# Substitutions in a nanobody against chloramphenicol acetyltransferase

The target was bacterial chloramphenicol acetyltransferase: MFRGAWTGRFPEETDFPNRGDTIIGHDVWLGYDCTILPGVTVGTGTVVAAKSVVTRDVPPYAIVAGNPATVVRMRVPPEVAERLLAVAWWDWTPERITRCLSAISGGDVEALEAEGARIQADR

The starting nanobody, numbered sequentially rather than by an antibody scheme, was: EVQLVESGGGLVQPGGSLRLSCAASGFIFLLYLMSWVRQAPGKGLEWIGRIDVLADEDYNPSLKSLVTISRDNSKNTLYLQMNSLRAEDTATYYCAKDKYAYSDSPDPFADIDYWGQGTTVTVSS

Folding the sequences together gives this model.
């Protein structure tokens, strides 16, 4: 029974050393009952499968699963990942991200590149 | 352009330790598996091991007790720590760019597409 939202158990602080804040990027899907350890960064666009335990920093656009979680695959091929990292839409203003949510969710990298080019031209 | 520049080689006594570095540029380092390979004089290539995008290591079983691979994605740098060095560890050591994201081949050389020029380690007895 998977709901696609964070509903899982957090480890108690005594179970793990305090290693700072957990950082979750934009457009991250966290599966039911997954755990992300303190101090871990989950990159933008990553999918964490249900019941997974993420113990290491995860690159953007990964799909990870298991305990400990490993990369099962990437959401995008390498040339698309490189383009998305160059665009870096996660650094845009919240208003701009909201306008582009369709393109972000649908993986329309051409639309995101065009919006990025508009930002450069407005200077 | 992809560049891999190894450093830290040199002369070391048997039983000694050495740490090699590889500075990477021209690609998004954090998205790729990275390998170390060595070639002893007059011998073929020997795969040492690999580190994946989560920093999990996979080693040649015959070298596993000698070596530790690590990466620093913030510095685009790959490392090879070698301990208890022997004369037979004399070789040129190469940094190699490996597969995107994860490995799906049993051949450790299958997806290596770029190599550094290497750094030479000499272990004198």
């Amino acid at each position: 029974m998977f709901r696609g939202a964070w509903t899982g158990r957090f480890p108690e602080e005594t179970d793990f050393p305090n290693r700072g804040d957990t950082i979750i990027g934009h457009d991250v899907w966290l599966g039911y009952d997954c755990t992300i350890l303190p101090g871990v960064t989950v990159g933008t666009g990553t999918v964490v499968a249900a019941k997974s335990v993420v113990t290491r920093d995860v690159p953007p656009y990964a799909i990870v699963a298991g305990n400990p979680a490993t990369v099962v695959r990437m959401r995008v091929p390498p040339e698309v990942a490189e383009r998305l990292l160059a665009v870096a839409w996660w650094d845009w203003t919240p208003e701009r991200i909201t306008r582009c949510l369709s393109a972000i969710s649908g993986g329309d990298v051409e639309a995101l590149e065009a919006e990025g080019a508009r930002i450069q031209a407005d200077r | 352009e992809v560049q891999l520049v190894e450093s830290g080689g040199g002369l070391v006594q048997p039983g000694g330790s050495l740490r090699l570095s590889c500075a990477a540029s021209g690609f998004i380092f954090l998205l790729y598996l990275m390998s170390w390979v060595r070639q002893a004089p007059g011998k073929g290539l020997e795969w040492i091991g690999r580190i994946d995008v989560l920093a999990d290591e996979d080693y040649n079983p015959s070298l596993k007790s000698l070596v530790t691979i690590s990466r620093d994605n913030s510095k685009n740098t790959l490392y090879l720590q070698m301990n208890s060095l022997r004369a037979e560890d004399t070789a040129t050591y190469y940094c190699a760019k490996d597969k995107y994201a994860y490995s799906d081949s049993p051949d450790p050389f299958a997806d290596i597409d770029y190599w550094g020029q290497g750094t030479t380690v000499t272990v004198s007895s």

All structures and binding effects described here were predicted by computation, and none was measured in an experiment.

Trial 1. Changing binder leucine 54 to asparagine in CDR2 gave a variant that scored below the starting design, which remained the baseline. Leu54 had packed against target Val58, Thr70 and Val71 while its backbone hydrogen-bonded to target Arg56. The variant could not be placed reliably, so the loss of nonpolar packing in this background was only a possible explanation.

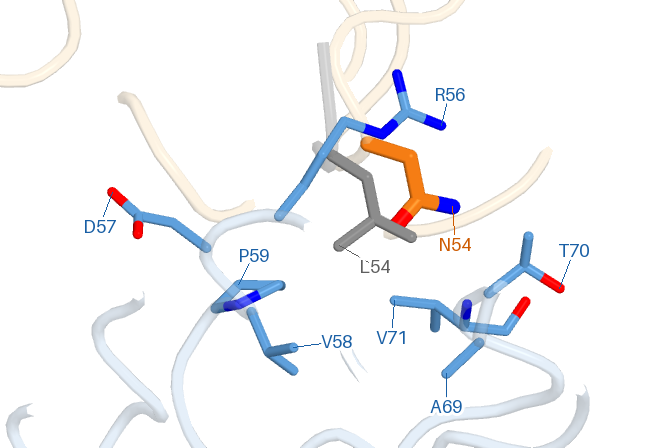
Leucine 54 to asparagine, with the old side chain gray, the new one orange, and target residues including Arg56, Val58, Thr70 and Val71 blue. Throughout, dashed lines are the polar contacts of just the one model drawn; the description keeps to bonds found in a majority of the models.

Trial 2. Binder leucine 30 to glutamine in CDR1 and tyrosine 100 to isoleucine in CDR3 were together computed to be favorable. Gln30 lay against target Pro59 and Pro60, as leucine had. Tyr100 had contacted target Met74, Pro77 and Pro78 and hydrogen-bonded to the Val76 backbone, whereas Ile100 only grazed Pro78. These contacts did not explain the gain, and neither substitution could be credited alone. Both entered the baseline.

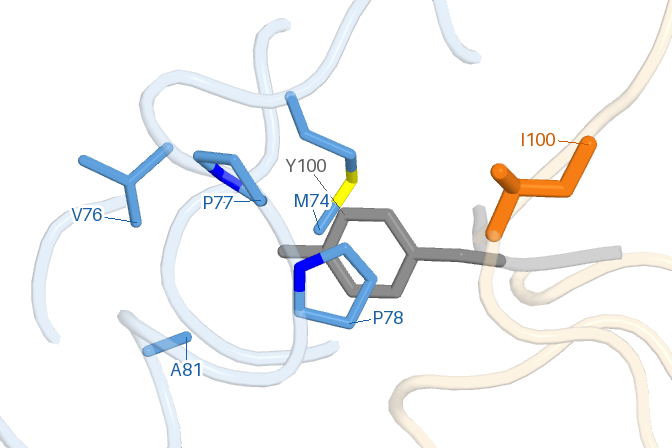
Tyrosine 100 to isoleucine, beside target Met74, Val76, Pro77 and Pro78.

Trial 3. With leucine 31 to valine in CDR1 and tyrosine 102 to arginine in CDR3, the nanobody was predicted to bind far more weakly. Leu31 had touched target Pro60, Ala81 and Glu82, and Tyr102 had lain along the target strand from Val71 to Met74, hydrogen-bonding to the Val72 backbone. No dependable pose emerged, and either substitution could have been responsible. Neither was kept.

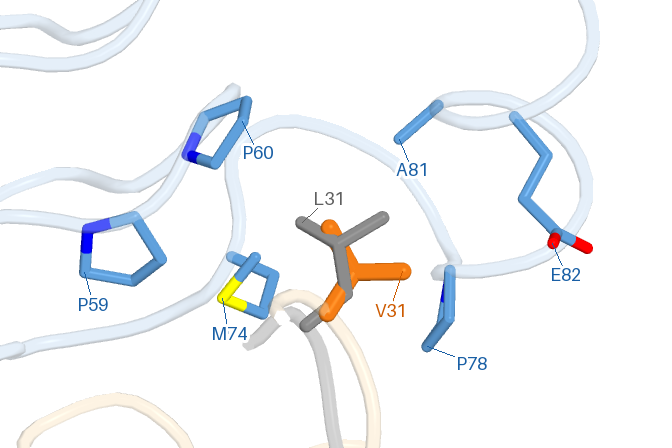
Leucine 31 to valine, near target Pro60, Ala81 and Glu82.

Trial 4. Binder aspartate 56 to arginine in CDR2 scored below the baseline and was dropped. The aspartate had formed a salt bridge with the target's own Arg56. The new arginine found no lasting partner, and the backbone hydrogen bond from binder Leu54 to target Arg56 also disappeared. Bringing two positive charges together probably disturbed this part of the loop.

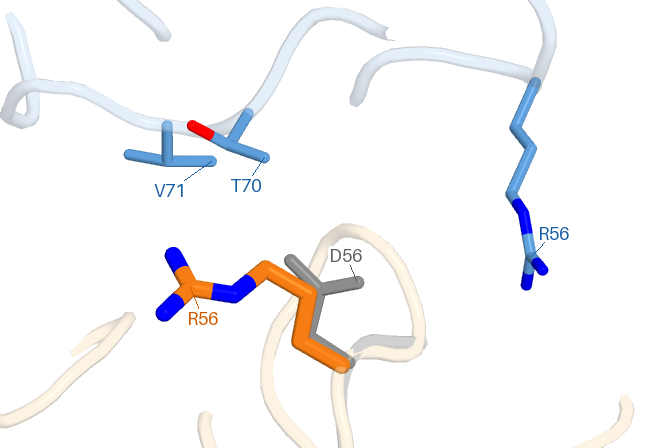
Binder aspartate 56 to arginine, with target Arg56, Thr70 and Val71.

Trial 5. The substitution of binder isoleucine 28 to arginine in CDR1 was computed to be unfavorable. Ile28 had rested on Glu82 in a target helix and made a backbone hydrogen bond to it. Arg28 touched target Glu82 and Leu85, but lacked that bond and formed no salt bridge despite its complementary charge. The lost bond may have outweighed the added packing, and isoleucine stayed.

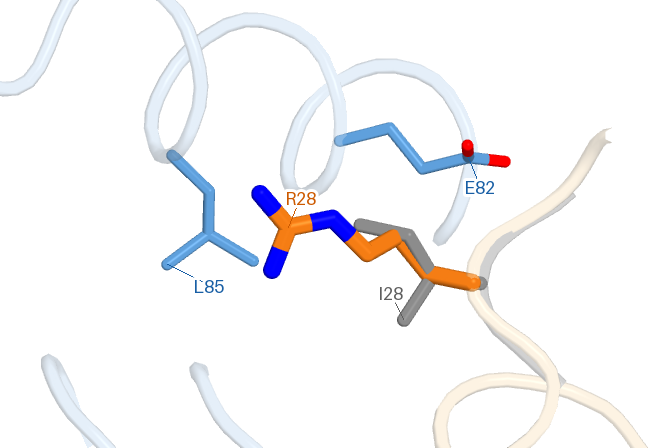
Isoleucine 28 to arginine, beside target Glu82 and Leu85.

Trial 6. Binder leucine 54 to asparagine, now alongside Gln30 and Ile100, gave a variant predicted to bind more tightly, and it became the baseline. Asn54 kept the packing against target Thr70 and Val71 and added a hydrogen bond to the Val71 backbone, giving up contacts with Arg56, Val58 and Val64. Binder Val53 moved from target Pro59 to Val71, and binder Tyr102 gained a hydrogen bond to the target Met74 backbone. Binder Asp56 lost its salt bridge, and binder Leu31 left target Ala81. Closer engagement of the strand apparently outweighed the losses. The contrast with trial 1 showed that a substitution's effect could depend on the rest of the sequence.

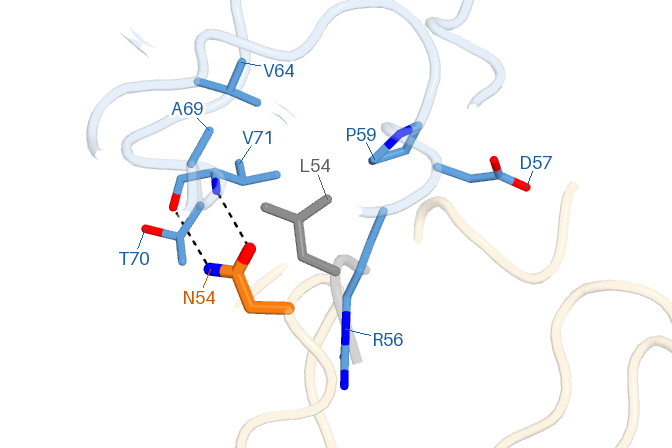
Leucine 54 to asparagine, among target Arg56, Val64, Thr70 and Val71.

Trial 7. After asparagine 54 to tyrosine, the nanobody was expected to be a much weaker binder. Asn54 had fitted against target Thr70 and Val71 and bonded to the strand backbone, whereas the variant had no trustworthy placement. A bulky aromatic ring probably could not reproduce the small amide's geometry. Asparagine was retained.

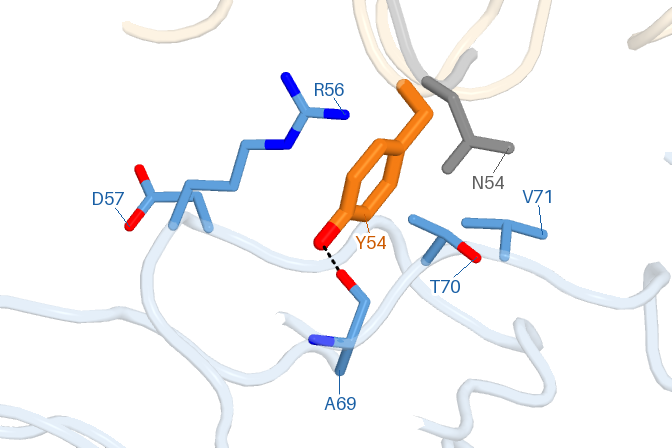
Asparagine 54 to tyrosine, near target Arg56, Thr70 and Val71.

Trial 8. Binder isoleucine 28 to arginine, repeated on the baseline containing Asn54, scored far below it and was discarded. Isoleucine had still provided packing and a backbone hydrogen bond at target Glu82, but this time the arginine variant's pose was uncertain. Its poor showing in both backgrounds suggested that a nearby opposite charge was not enough to make arginine fit.

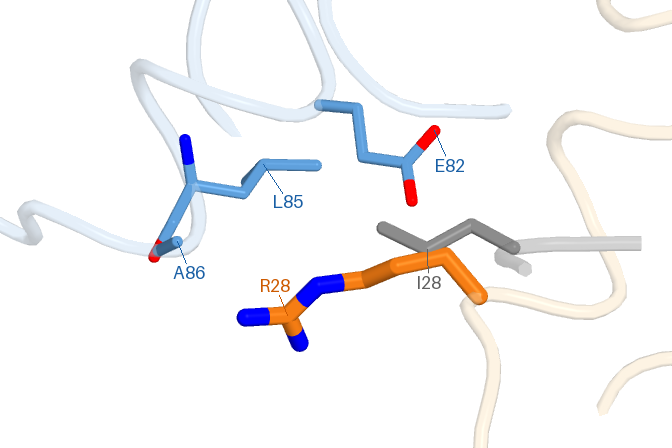
Isoleucine 28 to arginine, with target Glu82, Leu85 and Ala86.

Trial 9. Binder phenylalanine 27 to tyrosine in CDR1 scored about level with the baseline. Both rings made only glancing contact with target Glu82, so the added hydroxyl seemed to have little to act on. Phenylalanine remained.

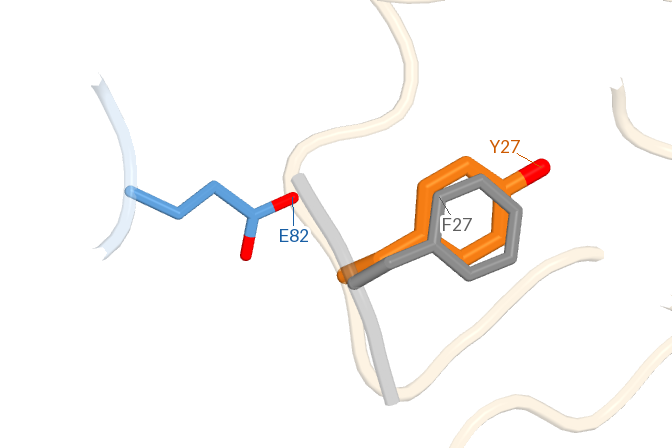
Phenylalanine 27 to tyrosine, beside target Glu82.

Trial 10. Changing binder glutamine 30 to lysine was computed to be strongly unfavorable, and the baseline stood. Gln30 had sat against target Pro59 and Pro60, while the lysine variant could not be positioned with confidence. Leucine and glutamine had both packed there, which suggested that the proline rings accepted neutral side chains more readily than a positive charge.

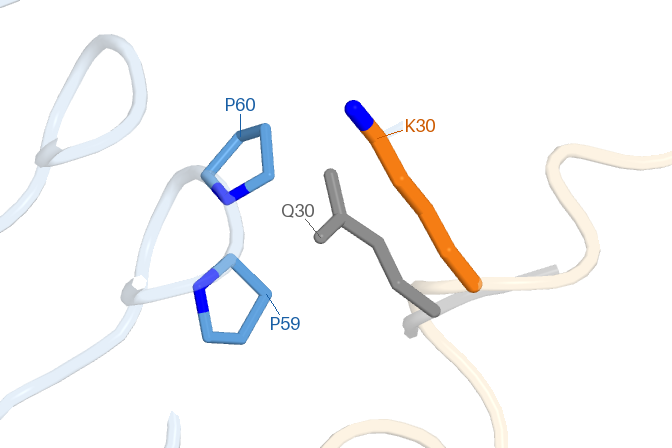
Glutamine 30 to lysine, next to target Pro59 and Pro60.

Trial 11. The nanobody carrying asparagine 54 to aspartate was predicted to bind much more weakly and was set aside. No reliable complex was obtained to compare with the contacts of Asn54 at target Thr70 and Val71. Aspartate is similar in size but is charged and lacks the amide's hydrogen-bond donor, so it may have been unable to keep the bond to the Val71 backbone.

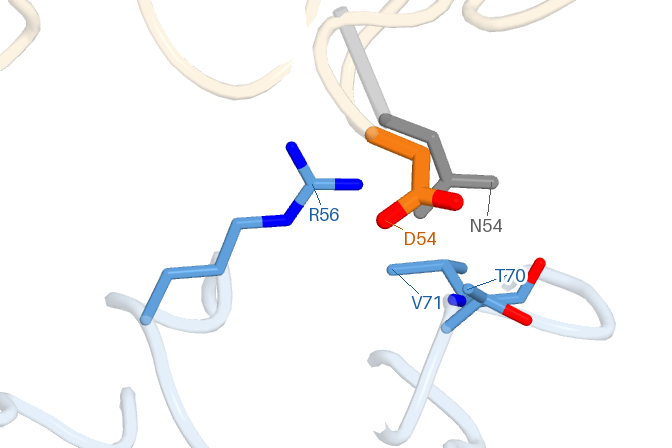
Asparagine 54 to aspartate, with target Arg56, Thr70 and Val71.

Trial 12. Tyrosine 102 to leucine in the nanobody's CDR3 was expected to give a stronger binder and was carried into the baseline. Tyr102 had leaned on target Arg73 and hydrogen-bonded to the Met74 backbone, whereas Leu102 packed against Val71. A good fit between aliphatic side chains plausibly made up for the lost hydrogen bond.

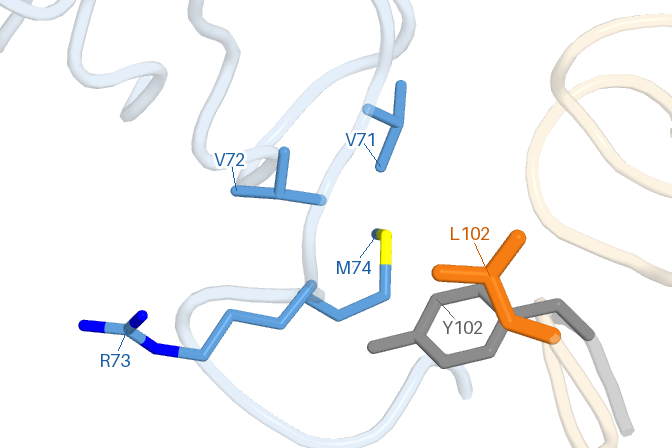
Tyrosine 102 to leucine, along target Val71, Val72, Arg73 and Met74.

Trial 13. Binder asparagine 54 to glutamine scored below the baseline and was not adopted. Gln54 preserved the contacts with target Thr70 and Val71, as well as a backbone hydrogen bond to target Arg56 that Asn54 had by then acquired, and added packing against Arg56. Elsewhere, binder Ile28 and Leu31 gained contacts with the target helix, but binder Gln30 lost target Pro59 and binder Val53 lost target Val71. The extra methylene may have shifted the nanobody into a poorer overall fit.

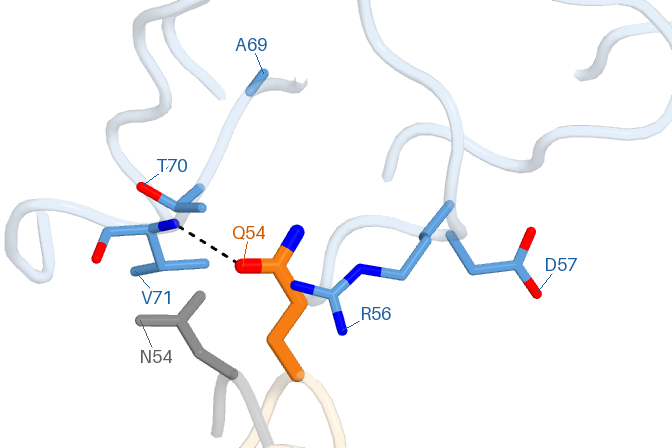
Asparagine 54 to glutamine, near target Arg56, Thr70 and Val71.

Trial 14. Weaker binding was predicted for binder tyrosine 32 to isoleucine in CDR1. Tyr32 had packed against target Pro78 and Glu82 and hydrogen-bonded to the glutamate, while Ile32 reached only Pro78. The ring's reach and its hydroxyl were the likely advantages of tyrosine, which was kept.

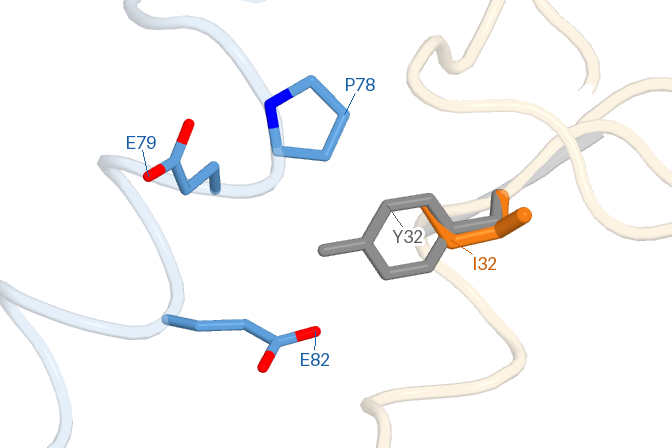
Tyrosine 32 to isoleucine, beside target Pro78, Glu79 and Glu82.

Trial 15. Binder leucine 31 to arginine was computed to be highly unfavorable, leaving the baseline unchanged. Leu31 had rested against target Pro60, and the variant yielded no convincing pose. A long, charged side chain was probably a poor match for this nonpolar contact.

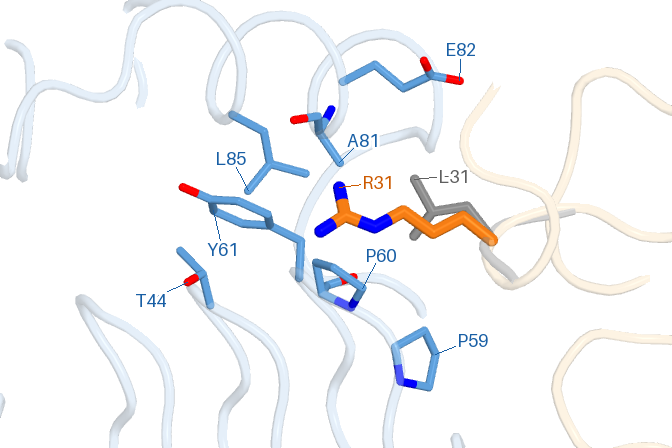
Leucine 31 to arginine, with the variant laid onto the earlier design's pose near target Pro60, Ala81 and Glu82.

Trial 16. With valine 53 to threonine in CDR2, the nanobody scored far below the baseline, so valine stayed. Val53 had packed against target Val71, but the variant's position was unresolved. Threonine has nearly the same shape, with a hydroxyl in place of a methyl group, which pointed to the cost of burying a polar group.

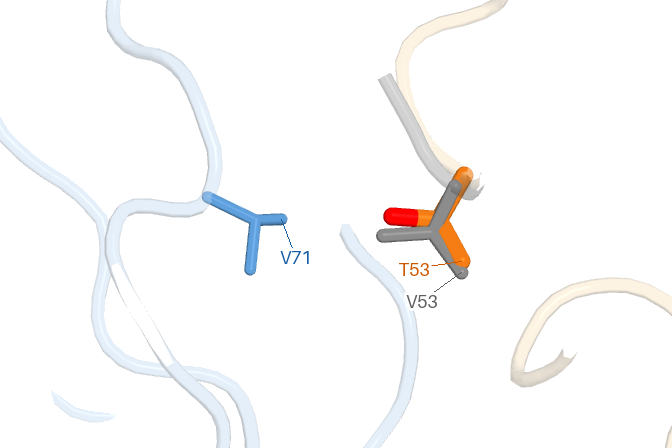
Valine 53 to threonine, with the variant laid onto the earlier design's pose beside target Val71.

Trial 17. Alanine 101 to lysine in CDR3 was expected to make the nanobody a far weaker binder and was rejected. Ala101 had nestled against target Met74, whereas Lys101 made no persistent contact. Binder Ile100 gained packing against target Pro78, but binder Leu102 lost target Val71. The larger, charged residue seemed to have displaced the loop from the strand.

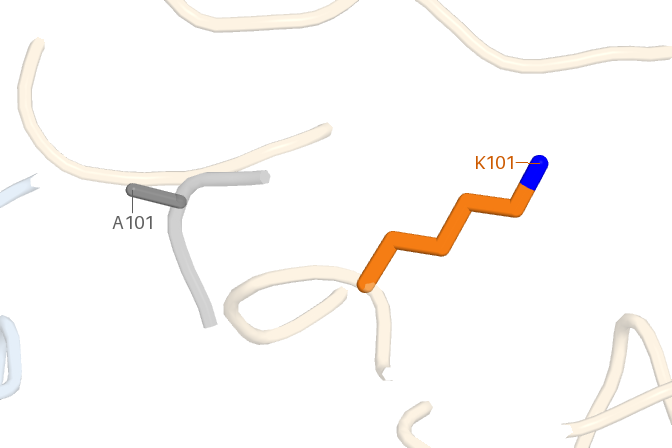
Alanine 101 to lysine, with the old binder laid onto the new pose and no target residue close enough to be drawn.

The best design overall came from trial 12 and combined leucine 30 to glutamine, leucine 54 to asparagine, tyrosine 100 to isoleucine and tyrosine 102 to leucine. It scored far above the start, and its interface was predicted with moderate confidence.

Its sequence was: EVQLVESGGGLVQPGGSLRLSCAASGFIFQLYLMSWVRQAPGKGLEWIGRIDVNADEDYNPSLKSLVTISRDNSKNTLYLQMNSLRAEDTATYYCAKDKIALSDSPDPFADIDYWGQGTTVTVSS

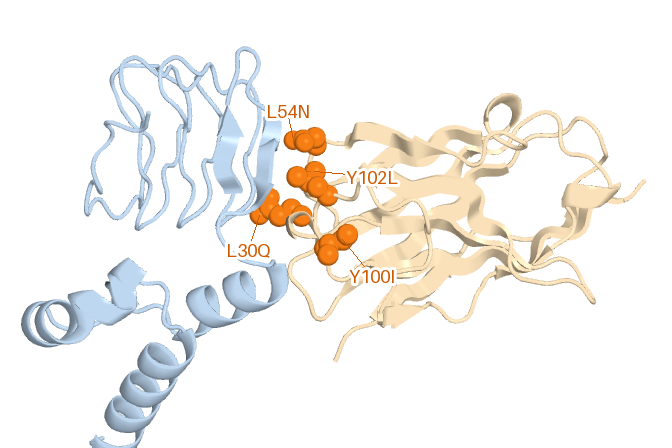
The whole final complex, with the target pale blue, the binder pale orange and the side chains that differ from the start as orange spheres.

Along the target strand from Thr70 to Met74, the predictions favored compact, mostly nonpolar side chains. Binder Val53 and Leu102 packed against target Val71, and the small binder Ala101 met target Met74. Binder position 54 did best with a short, neutral amide bonded to the target Val71 backbone, although asparagine surpassed leucine only once Gln30 and Ile100 were present.

In CDR1, the predictions favored uncharged Gln30 and Leu31 against the target loop bearing Pro59 and Pro60. At the target helix, they favored binder Ile28 and Tyr32, each of which both packed against and hydrogen-bonded to target Glu82, through the backbone in the case of Ile28.

The predictions argued against positive charges at binder positions 28, 30, 31, 56 and 101, a hydroxyl at 53, a shorter aliphatic residue at 32, and a longer amide, an aromatic ring or an acid at 54. Overall, they favored close-fitting neutral side chains with well-placed hydrogen bonds over added bulk or charge.